# Mutating a nanobody against protease inhibitor Inh

The target, protease inhibitor Inh from Hyphomicrobiales: MRTARLPSDRSPCRFLMPLIVLAVFAGAPARAEEPLSSVIADGKPWEMIVVKRKASNILVFRPDGGGTISDSLVSINPTWRAAPGGICIRPRPEEAEKCLQLTRTKAGIEASQNGKTVWVLKR

The starting nanobody binder, numbered sequentially rather than by an antibody scheme: QVQLQESGGGLVQAGGSLRLSCAASGSTSGILFMGWYRQAPGKEREFVAGIKSDGSINYADSVKGRFTISRDNDTVYLQMNSLKPEDTAVYYCAAISLSDDISELLQRYWGQGTQVTVSS

Predicted starting complex, target first:
């Protein structure tokens, strides 16, 4: 019933045009989405507001997974890792890891636990 | 989850000495700082001396050379020499600890205070 006579001969036009157009689209910066943990962990200081106490700390997280959180009296050297929609933080090597969800808002980056904002990061 | 108990206050003549103690109990492994503050009548509470978990020590300028802070396990001491009437105050032990609750991050604790009275 059926005749399959289609020659596979349109090759030259497909090779030249699609490769050039694909290369332009592949370079678009809008495809690179940066998770908020990476935005936070740029090695520069953030004002970290502890919402419950209205207290302010300085937070510095680095791309290598290290950092500091400090105030006028104390400093700790936490580690951090990215998590889905958030960040997990280990305050000291012997402490349990604690995870927070991250949301960008007008106030800055909000960190929440169980739907409740606990920190606000401002720059 | 940290309790602080002070002792060693009292009445002493100017030029004399006292040694304050502050014993910490409870969940003490997370303590990052222990120190002493004081409050004279009608004045704000002011820093006197502190020791961090890394062993670094700070003093208020008004007590340098006269007061010495030291730590033995979960007890801190304040040796107060060459006492002056101006040192008369309630002395409070303070601690700063990591909190189990990330929403707090740090927790501050205060003792009930011990009276130091320096008579001339």
């Amino acid at each position: 019933m059926r005749t399959a006579r289609l020659p596979s001969d349109r090759s030259p036009c497909r090779f030249l045009m699609p490769l050039i157009v694909l290369a332009v689209f592949a370079g678009a910066p809008a495809r690179a989405e940066e998770p908020l943990s990476s935005v936070i962990a740029d090695g520069k200081p953030w004002e970290m507001i502890v919402v419950k106490r209205k207290a302010s700390n300085i937070l510095v997280f680095r791309p290598d997974g290290g950092g500091t959180i400090s105030d006028s009296l104390v400093s700790i050297n936490p580690t951090w890792r990215a998590a889905p929609g958030g960040i997990c933080i280990r305050p000291r090597p012997e402490e349990a890891e604690k995870c927070l969800q991250l949301t960008r808002t007008k106030a800055g980056i909000e960190a929440s636990q169980n739907g409740k904002t606990v920190w606000v990061l401002k720059r | 989850q940290v309790q602080l108990q002070e002792s060693g206050g009292g009445l002493v003549q100017a030029g004399g000495s006292l040694r304050l103690s502050c014993a910490a109990s409870g969940s003490t492994s997370g303590i990052l700082f222990m120190g002493w503050y004081r409050q004279a009548p009608g004045k704000e509470r002011e820093f006197v001396a502190g020791i961090k978990s890394d062993g670094s020590i700070n003093y208020a300028d008004s007590v340098k050379g006269r007061f010495t802070i030291s730590r033995d396990n979960d007890t801190v001491y304040l040796q107060m020499n060459s006492l002056k009437p101006e040192d008369t105050a309630v002395y409070y032990c303070a601690a700063i600890s990591l909190s189990d609750d990330i929403s707090e991050l740090l927790q501050r604790y205060w003792g009930q205070g011990t009276q130091v009275t320096v008579s001339s």

All structures and binding effects here are computed, not measured, so however believable, they remain predictions.

## Tryptophan in place of Ser103

The binder's Ser103, in the CDR3 loop, rests against target Val118. What does tryptophan do there?

It is predicted to destabilize the complex, so the starting design remains the current lead. Trp103 reaches target Lys98, Leu100, Gln113, Val118 and Trp119, with hydrogen bonds to Gln113 and Trp119. However, binder Ile102 loses its packing and backbone hydrogen bond with Trp119, suggesting that the ring displaces a useful neighbor.

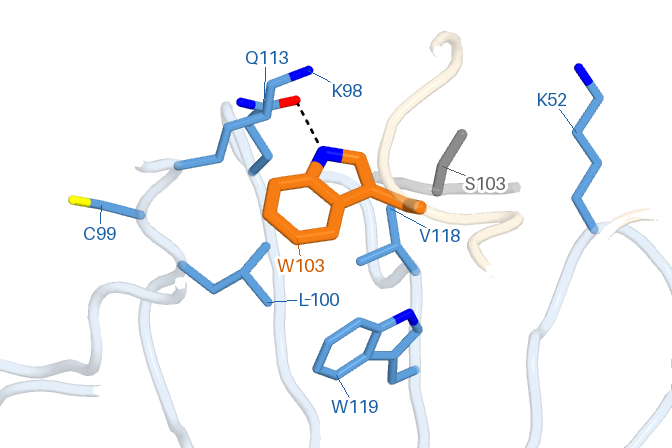
Tryptophan (orange) in place of Ser103 (gray), with target residues including Gln113, Val118 and Trp119 in blue. In every panel, a dashed line is a polar contact in that particular model; the description keeps to bonds found in a majority of the models.

## Aspartate in place of Glu104

Binder Glu104, in CDR3, lies against target Lys52 and Arg53, with a salt bridge to the lysine and a backbone hydrogen bond to the arginine. How does a shorter acid fare?

Predicted affinity increases greatly, and this becomes the current lead. Asp104 forms its salt bridge with Arg53, while binder Asp101 pairs with target Lys52. The shorter side chain may let the loop engage both positive charges.

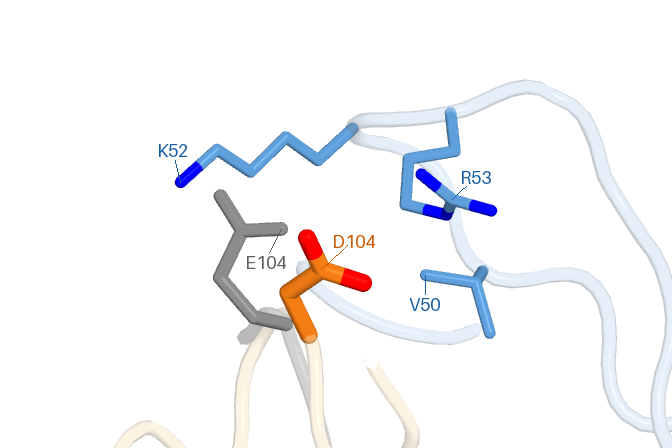
Aspartate in place of Glu104, beside target Val50, Lys52 and Arg53.

## Phenylalanine in place of Lys52, lysine in place of Asp104

The binder's own Lys52, in CDR2, hydrogen-bonds to the backbone of target Leu73, and its Asp104 pairs with target Arg53. What follows when both change?

This design is predicted to bind much more weakly and is dropped. Phe52 touches target Val74 and Lys104 touches target Lys52, but the hydrogen bond and salt bridge are gone. A positive charge probably suits this basic patch poorly, though either mutation could be responsible.

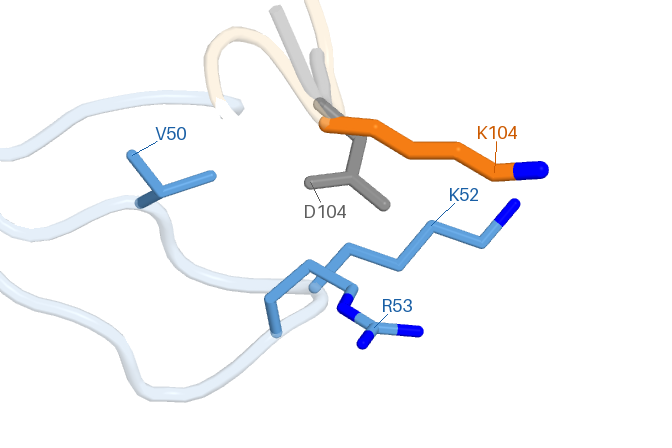
Lysine in place of Asp104, near target Val50, Lys52 and Arg53.

## Leucine in place of Ile96, tyrosines in place of Asp100 and Leu105

In CDR3, Ile96 contacts target Leu73 and Val74, Asp100 makes a backbone hydrogen bond to target Lys98, and Leu105 grazes target Ile69, Ile76 and Pro91. What comes of replacing all three?

The combination is predicted to destabilize the complex severely and is discarded. No reliable binding arrangement emerges, so contacts cannot explain the result.

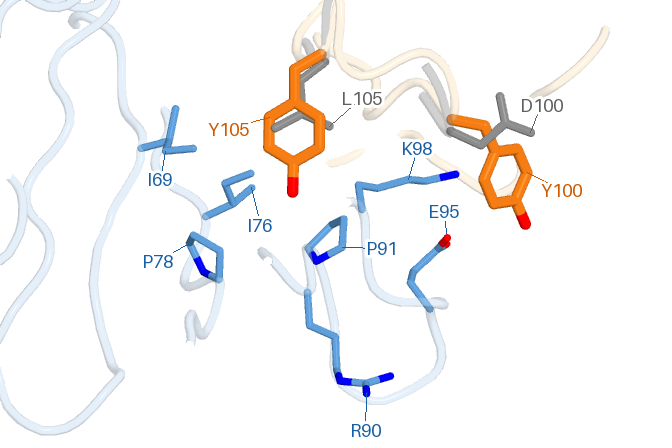
Tyrosines in place of Asp100 and Leu105, with target Ile69, Ile76, Pro91 and Lys98.

## Phenylalanine in place of Leu32, leucine in place of Ser103

Binder Leu32, in CDR1, sits against target Val74 and Ile76, while Ser103 meets target Val118. How do larger hydrophobic residues fare?

Predicted affinity decreases sharply, and the current lead stays. The nanobody's placement is too uncertain to show why.

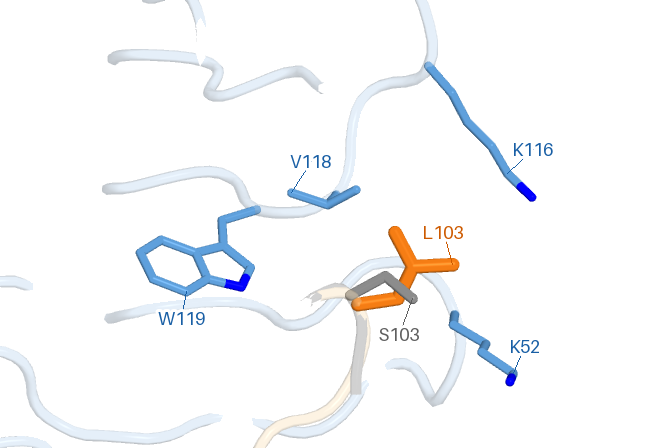
Leucine in place of Ser103, near target Val118 and Trp119.

## Glutamate in place of Leu32

What happens when an acid replaces binder Leu32 against the target's hydrophobic Val74 and Ile76?

Predicted affinity is about the same, and the mutation is not kept. Glu32 retains Val74 but loses Ile76. Elsewhere, binder Phe47 and Asn58 take over from Ile96 on target Leu73, and binder Tyr37 hydrogen-bonds to target Ser72, so gains may offset losses.

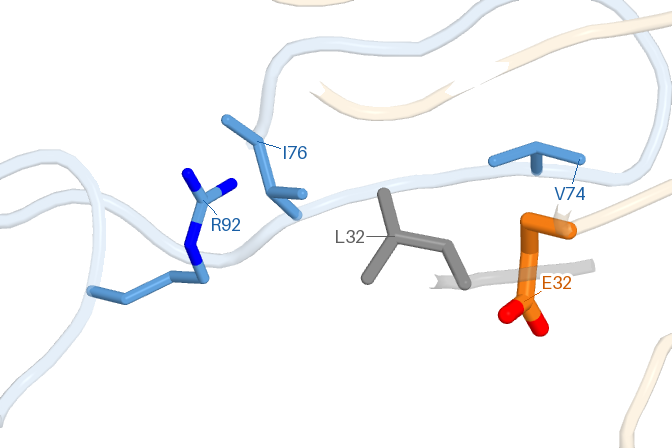
Glutamate in place of Leu32, with target Val74, Ile76 and Arg92.

## Valines in place of Phe33 and Leu105

Binder Phe33, in CDR1, leans on target Leu73, and Leu105 only brushes target Ile69, Ile76 and Pro91. What does shrinking both do?

The variant is predicted to bind far more weakly and is set aside. Val33 has no lasting contact, Val105 meets target Trp119, and binder Asp104 slips off target Lys52. Valine may be too short at one or both sites.

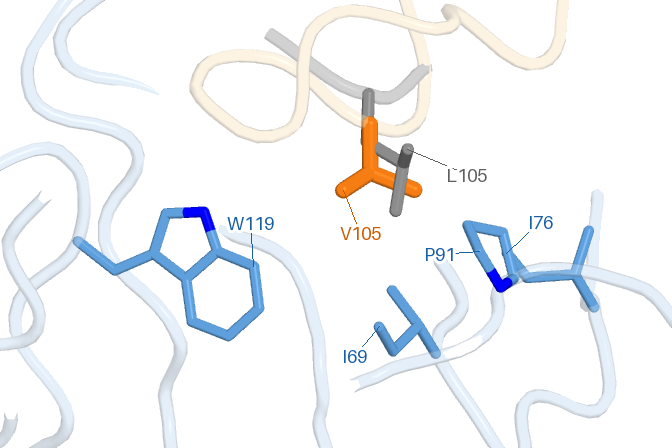
Valine in place of Leu105, among target Ile69, Ile76, Pro91 and Trp119.

## Leucine in place of Asn58, phenylalanine in place of Leu106

Asn58, in CDR2, has no consistent partner, while Leu106, in CDR3, touches target Val74. How does the complex respond to this pair?

The pair is predicted to stabilize the complex and joins the current lead. Phe106 spreads across target Asn57, Ile69, Val74 and Ile76, whereas Leu58 just skims target Leu73. Binder Lys52 loses its hydrogen bond. Fuller coverage of a largely hydrophobic patch is a plausible reason for the gain, but the trial does not separate the mutations.

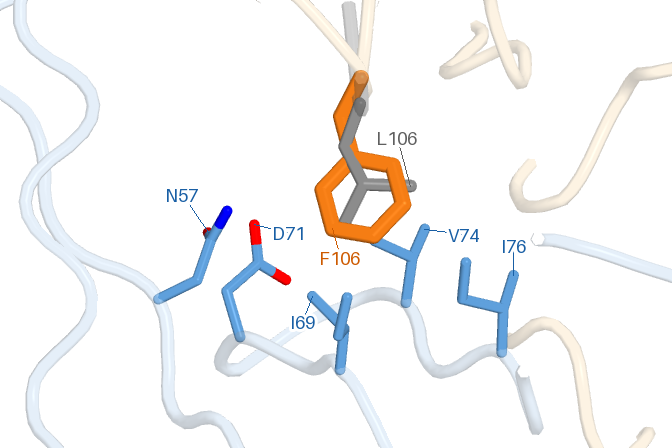
Phenylalanine in place of Leu106, with target Asn57, Ile69, Val74 and Ile76.

## Leucine in place of Ser53, histidine in place of Asp104

Binder Ser53, in CDR2, hydrogen-bonds to the backbone of target Ser75, and Asp104 forms a salt bridge with target Arg53. What if both are replaced?

Predicted affinity is essentially unchanged, and neither is adopted. Leu53 finds no regular partner, and His104 lies against target Lys52 and Arg53 without a salt bridge. The contacts do not explain this tolerance, which suggests that an acid at 104 is not essential.

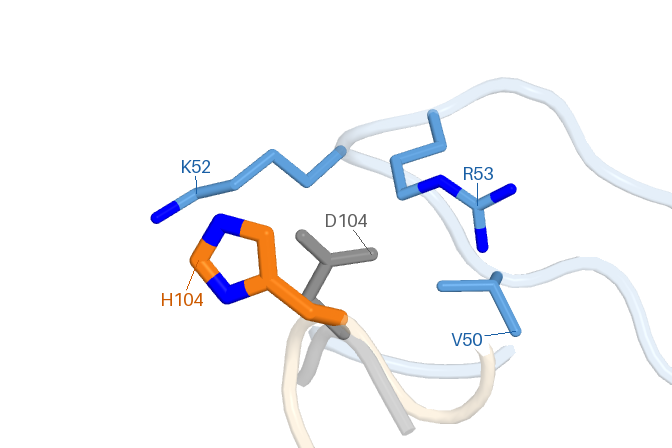
Histidine in place of Asp104, beside target Val50, Lys52 and Arg53.

## Isoleucine in place of Leu98, tryptophan in place of Ile102, tyrosine in place of Phe106

Within CDR3, Leu98 contacts target Pro91, Arg92 and Glu95; Ile102 contacts target Lys98, Leu100 and Trp119; and Phe106 covers the patch around target Val74. What do these mutations do together?

They are predicted to destabilize the complex greatly, and none is kept. Ile98 holds the same partners, and Trp102 adds target Ile89 and Pro91 but loses a backbone hydrogen bond to Trp119. Tyr106 retains only Val74, perhaps because its hydroxyl is costly to bury, though the blame cannot be apportioned.

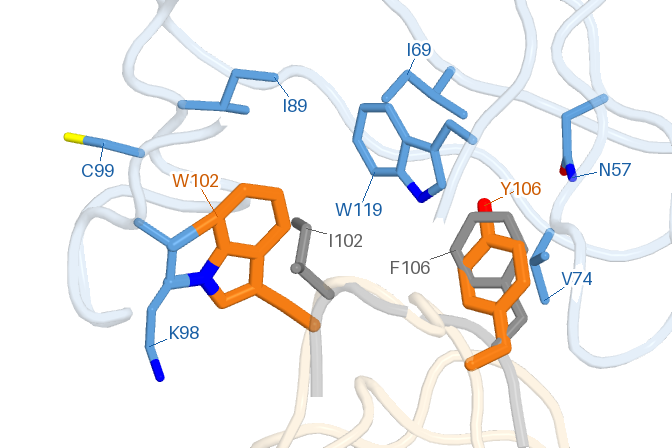
Tryptophan in place of Ile102 and tyrosine in place of Phe106, with target Val74, Ile89, Lys98 and Trp119.

## Arginines in place of Gly30 and Asp100, leucine in place of Phe33

In CDR1, Gly30 grazes target Arg92 and Phe33 rests on target Leu73, while Asp100 in CDR3 now only brushes target Lys98. How does this combination fare?

It is predicted to bind more tightly and becomes the current lead. Arg30 forms a salt bridge with target Glu95 despite the like charge of nearby Arg92. Leu33 meets target Val74, binder Phe47 takes up Leu73, and Arg100 makes a backbone hydrogen bond to Lys98.

Binder Lys52 also regains its hydrogen bond, and Asp104 pairs with target Lys52. Charge pairing and repacking may both help, with no single mutation clearly responsible.

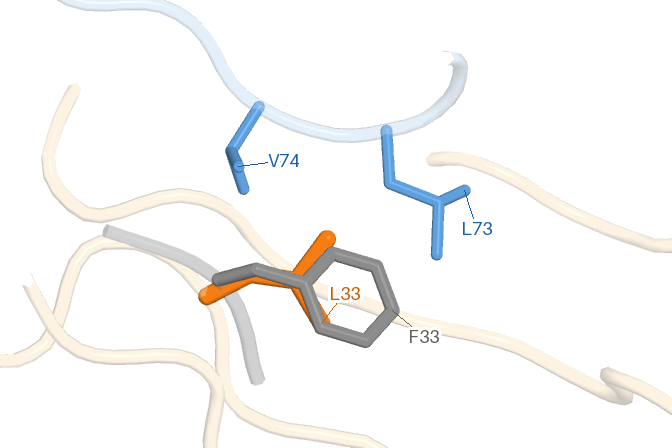
Leucine in place of Phe33, next to target Leu73 and Val74.

## Tyrosine in place of Leu98, lysine in place of Asp101

Binder Leu98 now lies against target Ile76 and Arg92, and Asp101 lightly touches target Lys98 and Gln113. What do a ring and a reversed charge bring?

Predicted affinity decreases, so the current lead stands. Tyr98 hydrogen-bonds to target Glu95 but leaves Ile76, Lys101 has no stable contact, and binder Phe106 loses its backbone hydrogen bond to target Arg53. The new bond apparently does not repay those losses.

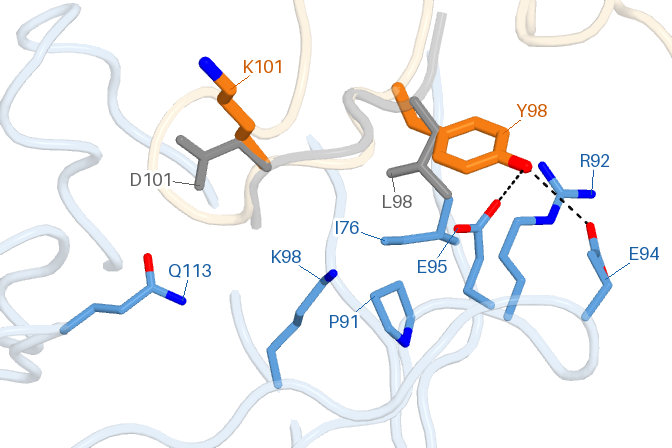
Tyrosine in place of Leu98 and lysine in place of Asp101, with target Ile76, Arg92, Glu95 and Lys98.

## Asparagine in place of Ser29

Binder Ser29, in CDR1, scarcely reaches target Arg92. Does asparagine make a difference?

The design is predicted to bind about as tightly, and serine stays. Asn29 makes the same glancing contact, so this position probably lies at the margin of the interface.

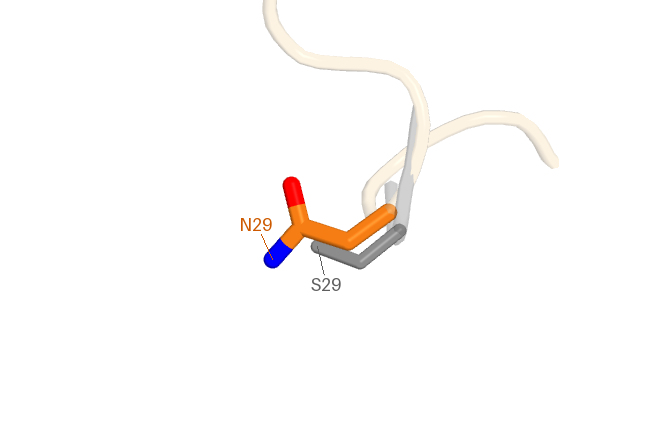
Asparagine in place of Ser29, with no target residue close enough to draw.

## Tyrosine in place of Leu32

Binder Leu32 still spans target Val74 and Ile76. How does tyrosine compare?

The mutation is predicted to destabilize the complex and is rejected. Tyr32 keeps only Val74, binder Leu33 loses that same partner, and binder Lys52 loses its hydrogen bond to target Leu73. Since glutamate is tolerated here in an earlier lead, bulk seems a likelier problem than polarity.

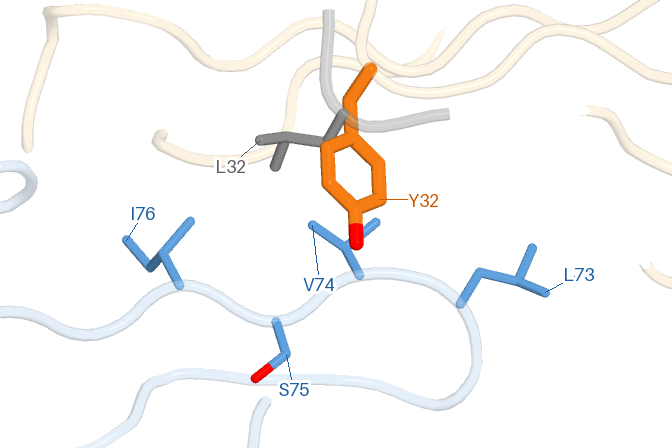
Tyrosine in place of Leu32, along target Leu73, Val74, Ser75 and Ile76.

## Proline in place of Leu98, valine in place of Phe106

Binder Leu98 touches target Ile76 and Arg92. Phe106 now covers target Ser70, Asp71, Val74, Ser75 and Ile76, with a backbone hydrogen bond to target Arg53. What happens with smaller residues?

Predicted affinity decreases steeply, and both are dropped. Pro98 keeps only Arg92, and Val106 hardly reaches Val74. Valine probably leaves the patch uncovered, while proline may also constrain the loop.

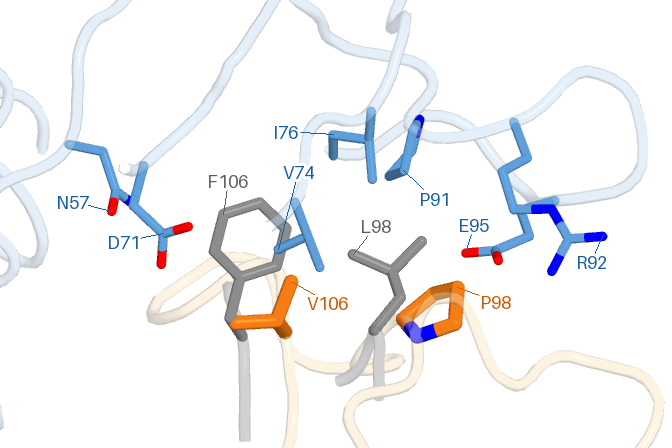
Proline in place of Leu98 and valine in place of Phe106, with target Val74, Ile76 and Arg92.

## Leucine in place of Ile96, threonine in place of Ile102

Binder Ile96 sits on target Leu73 and Val74, and Ile102 on target Pro91, Lys98 and Trp119. What does exchanging these isoleucines do?

The result is predicted to bind more weakly, so both isoleucines remain. Leu96 loses Leu73, and Thr102 shifts to target Leu100 and Gln113, hydrogen-bonding to the latter. Lost hydrophobic packing at either position may outweigh that bond.

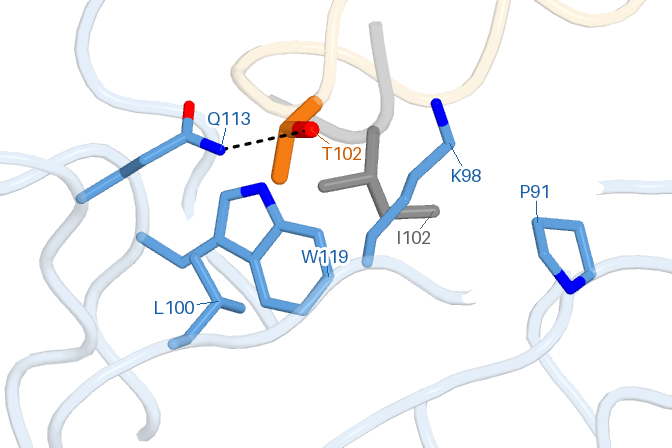
Threonine in place of Ile102, among target Pro91, Leu100, Gln113 and Trp119.

## Lysine in place of Ser103, glutamate in place of Phe106

Binder Ser103 meets target Val118, and Phe106 lies over the patch containing target Asp71, Val74 and Ile76. How do charged residues fare here?

They are predicted to destabilize the complex strongly and are not retained. Lys103 still touches Val118, but Glu106 gives up the ring's packing and sits near the negative Asp71. Lost packing and repulsion are likely causes, though lysine may contribute.

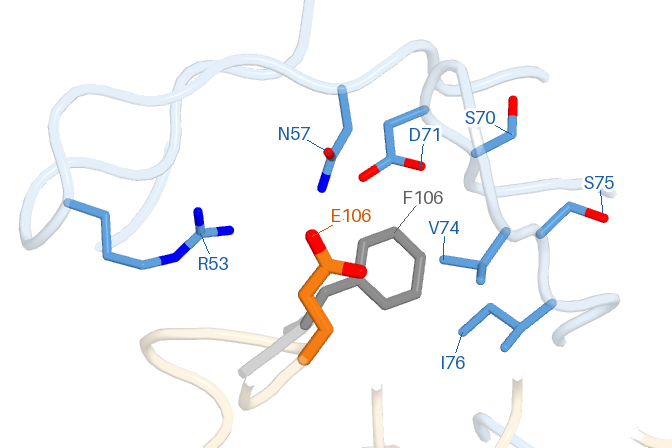
Glutamate in place of Phe106, near target Arg53, Asp71, Val74 and Ile76.

## What does this target want from a binder?

The best design overall carries Arg30, Leu33, Leu58, Arg100, Asp104 and Phe106, and is predicted to bind far more tightly than the starting nanobody, with a confidently modelled interface.

Its sequence: QVQLQESGGGLVQAGGSLRLSCAASGSTSRILLMGWYRQAPGKEREFVAGIKSDGSILYADSVKGRFTISRDNDTVYLQMNSLKPEDTAVYYCAAISLSRDISDLFQRYWGQGTQVTVSS

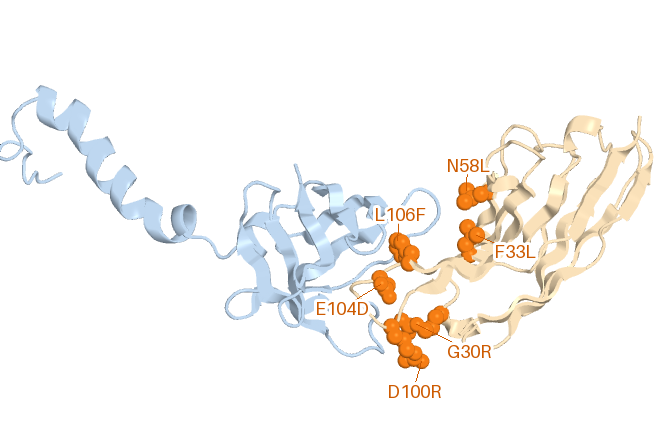
The whole final complex, with the target pale blue, the binder pale orange and side chains that differ from the start as orange spheres.

The predictions favor hydrophobic coverage of target Leu73, Val74 and Ile76, supplied by phenylalanines at binder positions 47 and 106 and medium-sized aliphatic residues at 32, 33, 96 and 98. Binder Ile102 extends the packing to target Trp119, and Leu105 to target Met48, Val50 and Ile69, while a small serine suits position 103.

Around that core, they favor aspartate over glutamate at binder position 104, facing target Lys52 and Arg53. This is the only gain traced to a single mutation, although histidine also appears tolerated. Binder Arg30 and Arg108 complement target Glu95 and Asp71, and hydrogen bonds involving backbone atoms tie the binder to target Arg53, Leu73 and Lys98.

The predictions argue against bulky rings at binder positions 32 and 103. Less certainly, since these mutations come with others, they also disfavor lysine at 104, valines at 33 and 105, and valine, tyrosine or glutamate in place of Phe106.